The target, a MoaF-like domain-containing protein from the Terrabacteria group: MTVFEKVRGKRVDVDYESGDHYVSDYLSESELRWNALSVVGEGEPSSEVDPYDAVALGEDVYMVNWIEEAGVVASQVADFGNSRVTTFLTWPEEGAHGGRGKMVLEGRLTLVG

The starting design, a 67-residue minibinder: SLEERRAIQAEIAGYQAELVPLNAEEADLIAQGPETPDVREELDATIEKIQQRQYNLFMARVRLAKL

Modelled complex:
Amino acid sequence: MTVFEKVRGKRVDVDYESGDHYVSDYLSESELRWNALSVVGEGEPSSEVDPYDAVALGEDVYMVNWIEEAGVVASQVADFGNSRVTTFLTWPEEGAHGGRGKMVLEGRLTLVG
Amino acid sequence: SLEERRAIQAEIAGYQAELVPLNAEEADLIAQGPETPDVREELDATIEKIQQRQYNLFMARVRLAKL
Repeated sequence: MTVFEKVRGKRVDVDYESGDHYVSDYLSESELRWNALSVVGEGEPSSEVDPYDAVALGEDVYMVNWIEEAGVVASQVADFGNSRVTTFLTWPEEGAHGGRGKMVLEGRLTLVG
Repeated sequence: SLEERRAIQAEIAGYQAELVPLNAEEADLIAQGPETPDVREELDATIEKIQQRQYNLFMARVRLAKL
């Protein structure tokens, strides 16, 4: 079962402990749209459609990977069984180890709709 | 757009200023020995704060470059 089939046209609410809050729409087997529900930077789009790759890690658990237009790479573990989400972010960062900034966000994941 | 540019440049300067004491705190906690559980916890919290500012700084620079 693919992540697209798992969500079955519902929206994925992602509420991180950091205060960042998103709703994701899975548009197909290959594209998703994330939508920010929390405050974003002035002049930044609050949503974006990105190609994604997904792998089932177990029953109700998926790794979903995408690259944003700004060059941020996201690797997300979506645990629908436990309603938990963990997302690894990385971006170009001069002087950092491997030339990459990184961050982990953890939160709750809920199917809505 | 000049007003937008100035606002983004002010954001960048703000994040850079916040990183100065955070980088100093990280270095101090590393010097104290992060094998100690209390020091490890404080170091991890400081690292999270640094990473958030670095992300915000990166995104602000992308926005500035697109003006």

All structures and binding changes described here were computed, and none was observed experimentally.

The site combined strand and loop residues of the target, and the binder met it with helix 2. Binder Tyr55 and Phe58 covered a largely nonpolar patch formed by target Ala70, Val72, Trp91, Pro92 and Met103. On one side, binder Gln51 and Gln52 lay against target Met103. On the other, binder Met59 touched target Ala70, and binder Arg63 reached an acidic target loop bearing Glu42 and Glu44. Each trial made one mutation in the reference, the best design up to that point.

## Trial 1: Arg63→Gln

Predicted affinity decreased with Arg63→Gln. The arginine had formed a salt bridge with target Glu44 and a hydrogen bond to the backbone of target Glu42. The variant could not be placed reliably, but a shorter, neutral side chain was probably a poorer partner for this acidic loop.

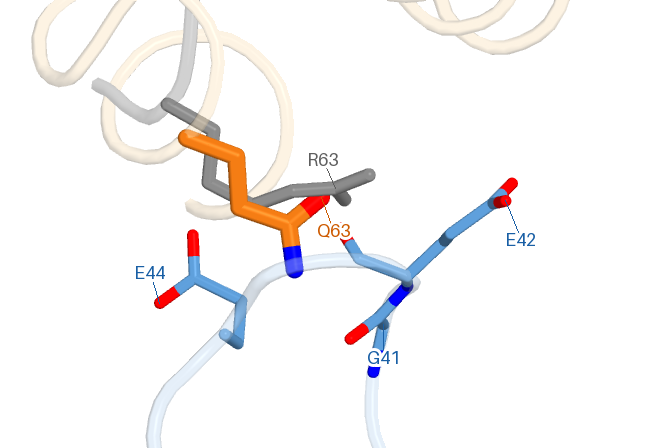
Arg63→Gln overlaid on the reference pose near target Gly41, Glu42 and Glu44, with the old side chain gray, the new one orange and target residues blue. Here and below, any dashes link polar atoms that lie close in one sampled model; a bond that most other predictions lack is treated as absent in the text.

## Trial 2: Gln54→Leu

Gln54→Leu was computed to be unfavorable. The glutamine, on helix 2, had only grazed target Trp91 and Glu93, and the leucine variant had no dependable binding geometry. A purely nonpolar group may have been ill suited beside the glutamate's charge.

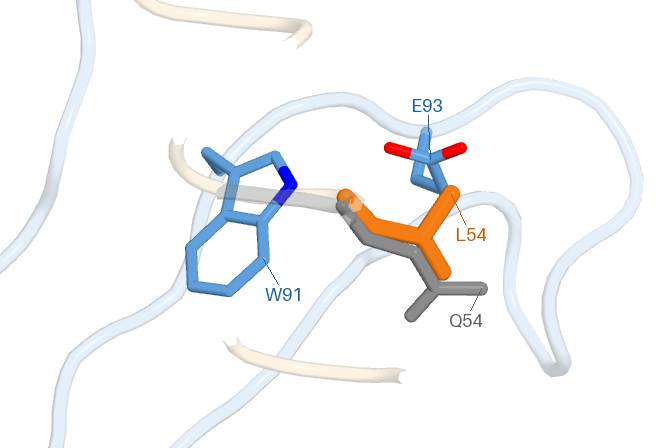
Gln54→Leu overlaid on the reference pose, with target Trp91 and Glu93.

## Trial 3: Tyr55→Leu

The Tyr55→Leu variant ranked lower than the reference. Tyrosine had rested against target Val72, Trp91 and Met103, whereas the placement of leucine was uncertain. Leucine kept hydrophobic character but presumably could not cover the patch as a broad aromatic ring did.

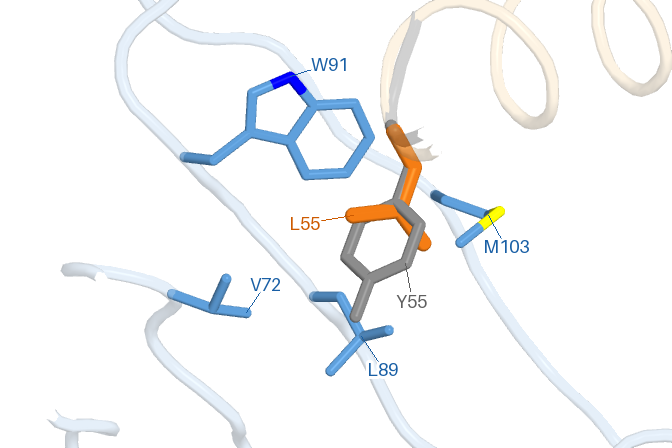
Tyr55→Leu superimposed on the reference pose among target Val72, Leu89, Trp91 and Met103.

## Trial 4: Phe58→Tyr

The modelled interface improved with Phe58→Tyr, and the variant became the reference. Phenylalanine had packed against target Ala70, Val72, Trp91 and Pro92. Tyrosine kept the contacts with Trp91 and Pro92 and made a hydrogen bond to the Ala70 backbone. The gain likely came from adding a polar anchor while preserving the ring.

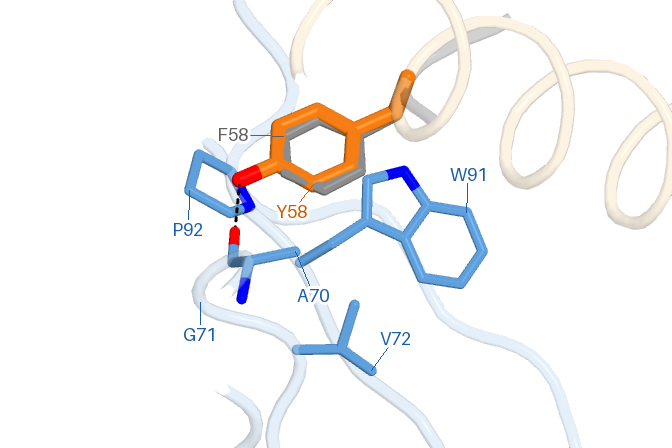
Phe58→Tyr with target Ala70, Gly71, Val72, Trp91 and Pro92.

## Trial 5: Tyr58→Gln

Tyr58→Gln greatly reduced predicted binding. It removed the residue that had both bonded to the target Ala70 backbone and lain against target Trp91 and Pro92, and no credible complex emerged. Although glutamine could donate a hydrogen bond, it probably lacked the reach and flat surface to do both jobs.

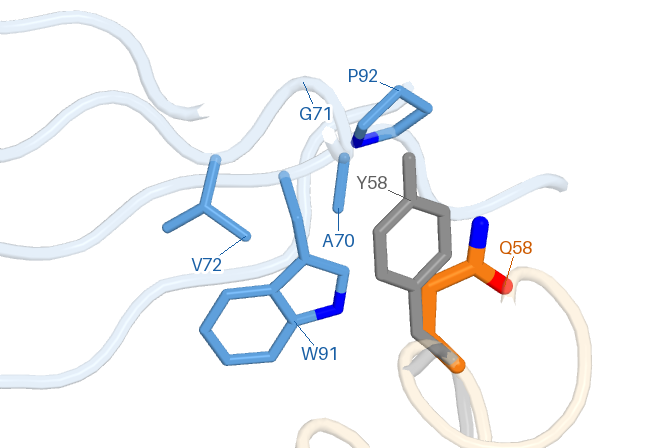
Tyr58→Gln overlaid on the reference pose beside target Ala70, Val72, Trp91 and Pro92.

## Trial 6: Tyr55→Asn

With Tyr55→Asn, predicted affinity decreased sharply. The ring that had covered target Val72, Trp91 and Met103 gave way to a small amide, and the binder's position became uncertain. Asparagine likely offered too little nonpolar surface and would have been costly to strip of water there.

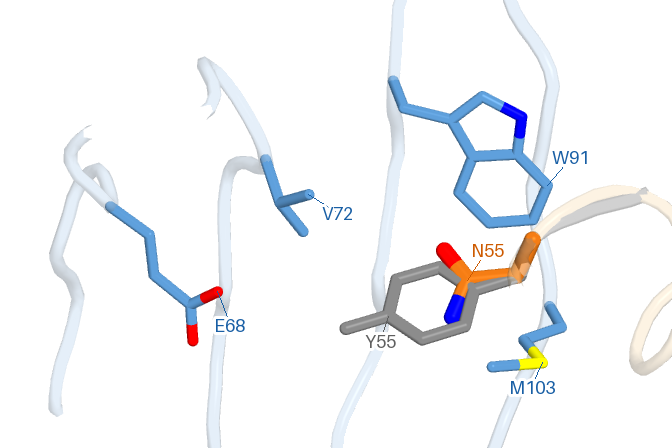
Tyr55→Asn set on the reference pose, with target Glu68, Val72, Trp91 and Met103.

## Trial 7: Tyr55→Met

Tyr55→Met was computed to be strongly unfavorable. No trustworthy arrangement replaced the tyrosine's packing against target Val72, Trp91 and Met103. Together with leucine and asparagine, this flexible, nonpolar side chain suggested that the position depended on the size and shape of the ring as well as on hydrophobicity.

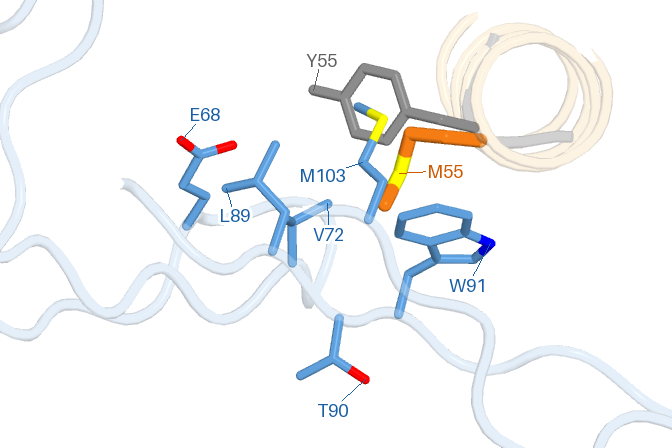
Tyr55→Met overlaid on the reference pose near target Val72, Leu89, Trp91 and Met103.

## Trial 8: Ile8→Ala

Predicted binding was reduced by Ile8→Ala. The isoleucine, on helix 1, had no persistent contact with the target, and the variant could not be positioned with confidence, so the contacts did not explain the result. Poorer packing between the binder's own helices was one possibility.

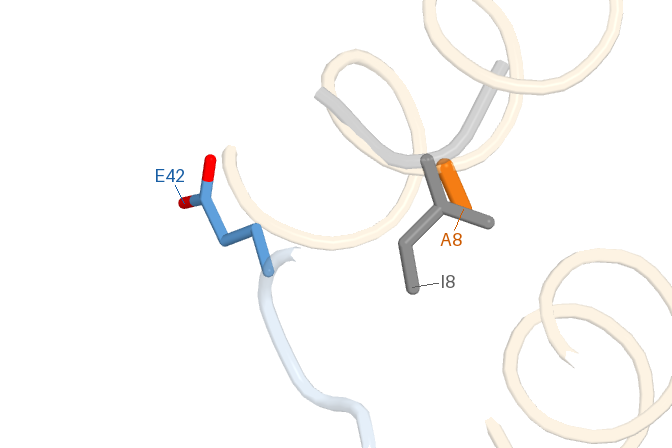
Ile8→Ala superimposed on the reference pose, with target Glu42.

## Trial 9: Met59→His

The modelled interface deteriorated markedly with Met59→His. Methionine had leaned on target Ala70, while the histidine variant lacked a well-defined binding mode. A rigid, polar imidazole may have fitted poorly where a pliable nonpolar chain had lain.

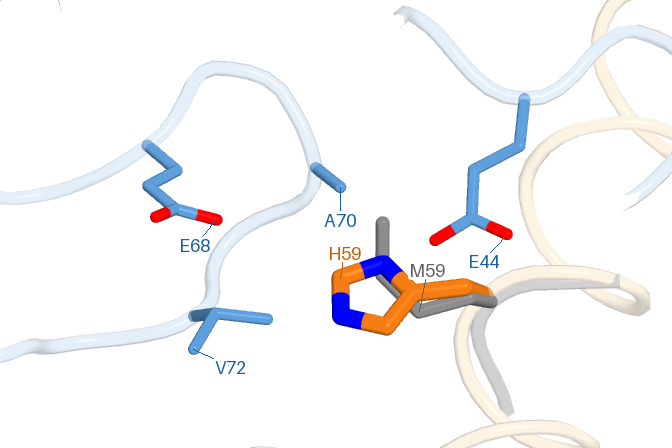
Met59→His set on the reference pose among target Glu44, Glu68, Ala70 and Val72.

## Trial 10: Glu4→His

Glu4→His left predicted binding essentially unchanged and was not carried forward. The glutamate, on helix 1, had made no lasting contact with the target, and histidine merely brushed target Glu42. The position seemed too peripheral for this exchange to matter.

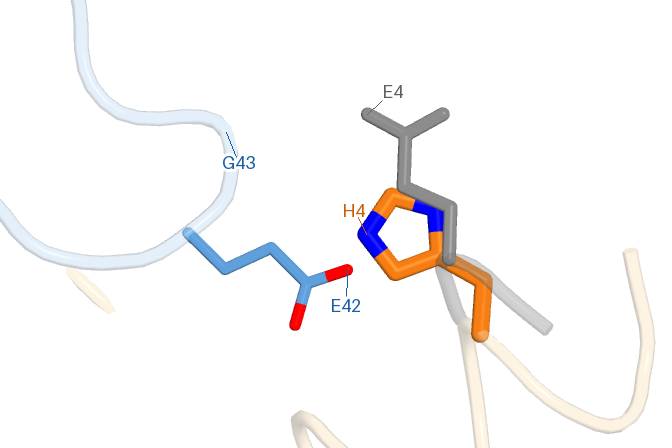
Glu4→His with target Glu42 and Gly43.

## Trial 11: Gln51→Glu

The Gln51→Glu variant ranked far lower. Glutamine had touched target Met103 in the reference, and in the starting design it had also hydrogen-bonded to the backbone of target Lys102. The variant's geometry was unresolved. Since the two side chains were nearly the same shape, the likely causes were a charge beside nonpolar Met103 and the loss of a hydrogen-bond donor.

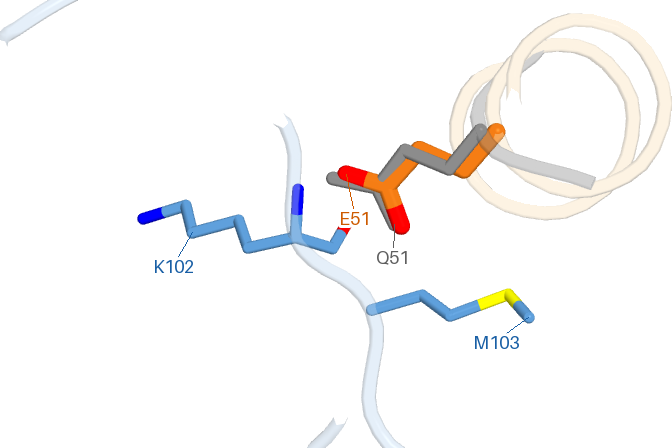
Gln51→Glu overlaid on the reference pose beside target Lys102 and Met103.

## Trial 12: Tyr58→Glu

A large decrease in predicted affinity followed Tyr58→Glu. As with glutamine, the ring against target Trp91 and Pro92 was gone, and the binder could not be placed reliably. A carboxylate could not donate a hydrogen bond to the target Ala70 backbone either, so both of tyrosine's roles were probably lost.

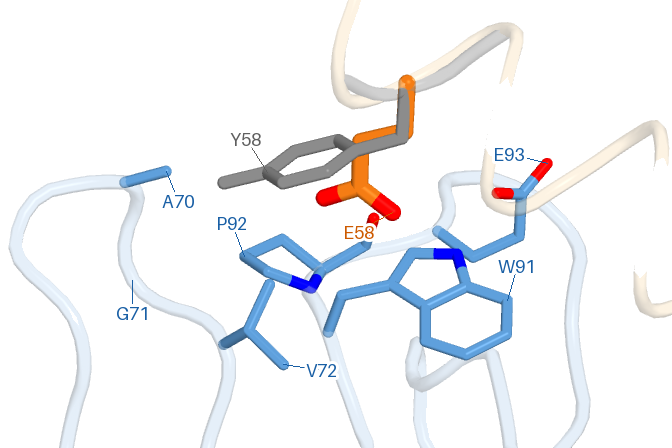
Tyr58→Glu superimposed on the reference pose near target Ala70, Val72, Trp91, Pro92 and Glu93.

## Trial 13: Gln52→Arg

Predicted affinity increased with Gln52→Arg, which joined Tyr58 in the reference. Glutamine had simply packed against target Met103. Arginine retained that contact and added a salt bridge to Asp20, on a target strand. Its long stem apparently served the methionine while its charged tip reached the aspartate.

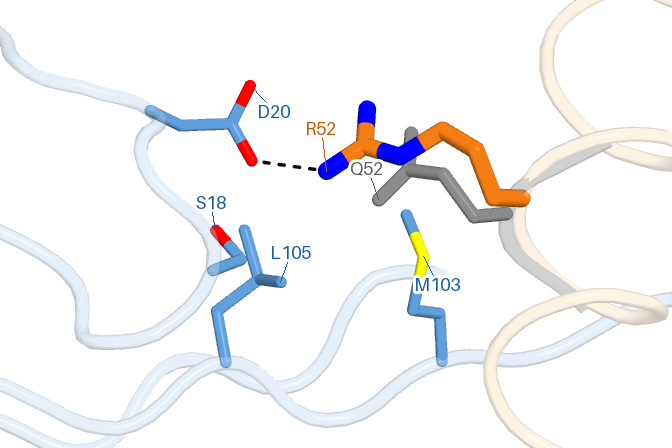
Gln52→Arg with target Ser18, Asp20, Met103 and Leu105.

## Trial 14: Gln54→Asn

Gln54→Asn was computed to be favorable and was kept. Where glutamine had made only glancing contact with target Trp91 and Glu93, asparagine settled against Glu93. Shortening the side chain by one methylene, while keeping the amide, seemed to give a closer fit to this polar loop residue.

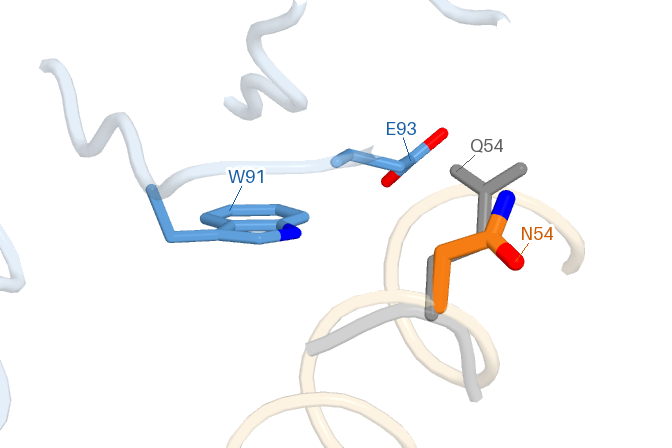
Gln54→Asn beside target Trp91 and Glu93.

## Trial 15: Arg52→Asn

Predicted binding was much reduced by Arg52→Asn. Arginine had paired with target Asp20 and lain along target Met103, whereas no convincing complex was obtained with asparagine. The short, neutral side chain presumably had neither the reach nor the charge to replace it.

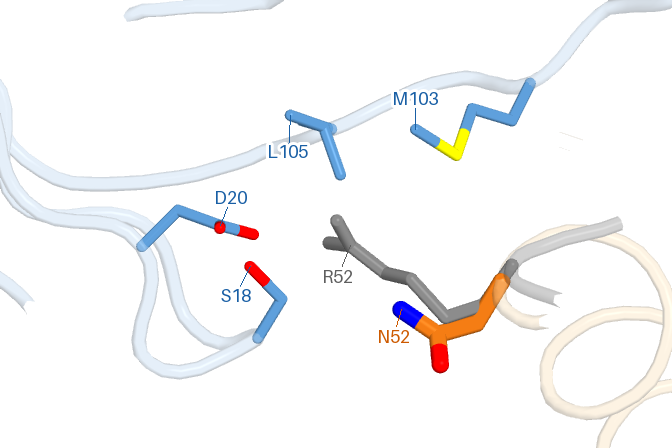
Arg52→Asn set on the reference pose, with target Ser18, Asp20, Met103 and Leu105.

## Trial 16: Arg52→Met

With Arg52→Met, the modelled interface deteriorated severely. The salt bridge to target Asp20 and the packing against target Met103 both disappeared, the binder shifted, and the new methionine found no stable partner. Length and nonpolar surface were apparently insufficient without the charged end.

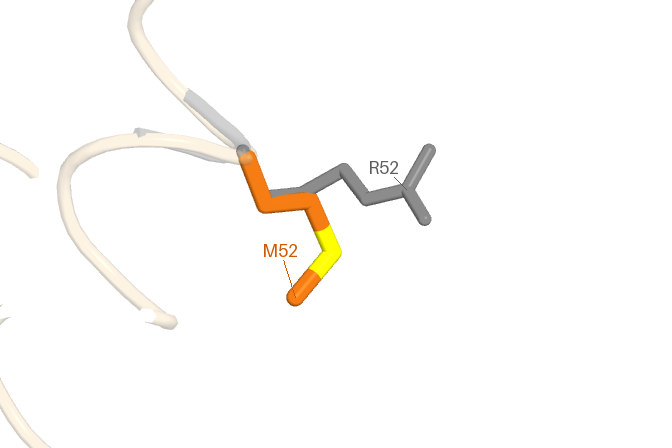
Arg52→Met with the reference binder laid onto the variant's pose and no target residue near enough to be drawn.

## Trial 17: Glu11→Ala

The Glu11→Ala variant ranked higher and became the reference. The glutamate, on helix 1, had made no sustained contact with the target. Alanine packed against target Glu42, as binder Ala7 now did too, although binder Arg63 lost its hydrogen bond to the Glu42 backbone. Removing bulk and negative charge probably let helix 1 approach the acidic loop.

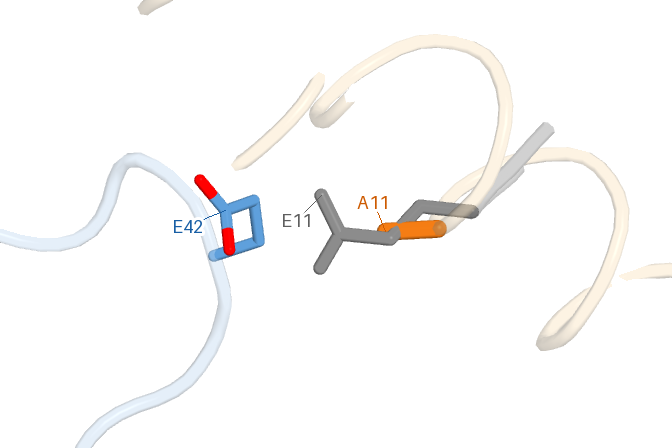
Glu11→Ala with target Glu42.

## Trial 18: Asn54→Tyr

Asn54→Tyr was computed to be highly unfavorable. Asparagine had fitted against target Glu93, but the tyrosine variant's placement was doubtful. The large ring may have crowded the loop, in keeping with a position where glutamine had outranked leucine and the smaller asparagine had outranked glutamine.

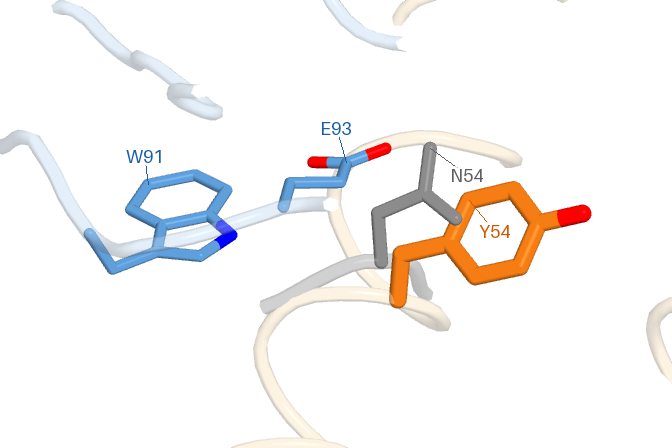
Asn54→Tyr near target Trp91 and Glu93.

## Trial 19: Met59→Gly

Predicted affinity decreased steeply with Met59→Gly. In this reference, methionine had spanned target Glu44, Pro45 and Ala70. Glycine held no steady contact, the binder moved, and binder Ala11 parted from target Glu42. The missing side chain was the likely cause, perhaps compounded by glycine's tendency to destabilize helices.

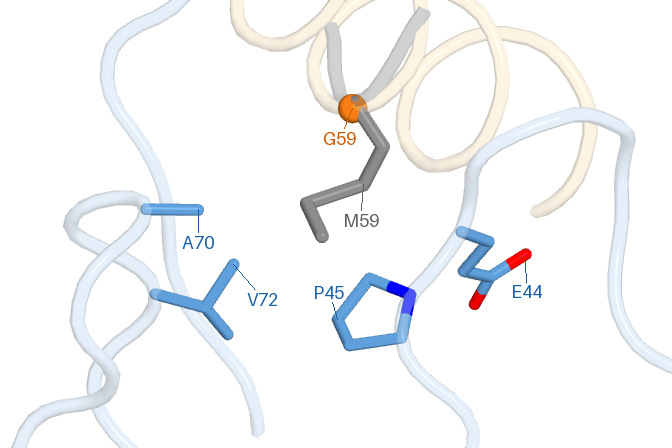
Met59→Gly with target Glu44, Pro45, Ala70 and Val72.

## The final design and the target's preferences

The best design overall was the variant from trial 17: SLEERRAIQAAIAGYQAELVPLNAEEADLIAQGPETPDVREELDATIEKIQRRNYNLYMARVRLAKL

It carried Glu11→Ala, Gln52→Arg, Gln54→Asn and Phe58→Tyr, ranked far higher than the start, and had a confidently predicted interface.

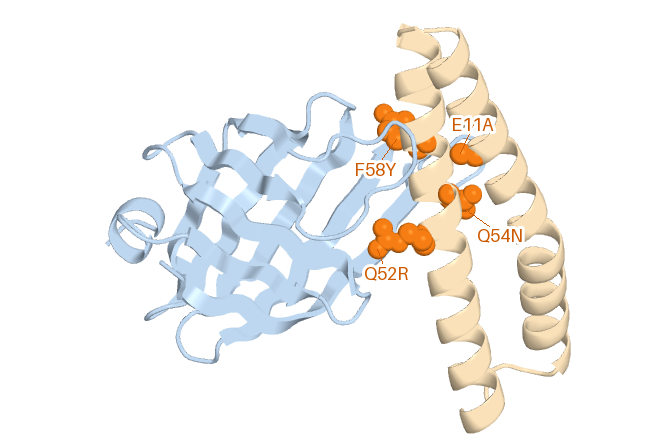
The final complex, with the target pale blue, the binder pale orange and the side chains that differ from the start as orange spheres.

The predictions favored an aromatic center on helix 2. Binder Tyr55 covered target Val72, Trp91 and Met103, while binder Tyr58 lay against target Ala70, Val72, Trp91 and Pro92 and hydrogen-bonded to the Ala70 backbone. Next to them, the flexible, nonpolar Met59 of the binder spanned target Glu44, Pro45 and Ala70.

Around that center, they favored polar side chains of the right length and charge: a neutral glutamine at binder position 51 for the target Lys102 backbone, an arginine at 52 for target Asp20, and a small amide at 54 against target Glu93. Facing the acidic loop, helix 1 did best with a small, uncharged residue at 11 and with Ile8 retained, which in the final complex touched target Gly43. Binder Arg63 was preferred to glutamine early on, though it ended up contacting only that same glycine. Binder Ala7, Asn56 and Val62 met target Glu42, Glu44 and Ala70, respectively, but were never varied.

The predictions disfavored nonaromatic replacements at binder positions 55 and 58, histidine or glycine at 59, neutral residues at 52, leucine or tyrosine at 54, and glutamate at 11 or 51.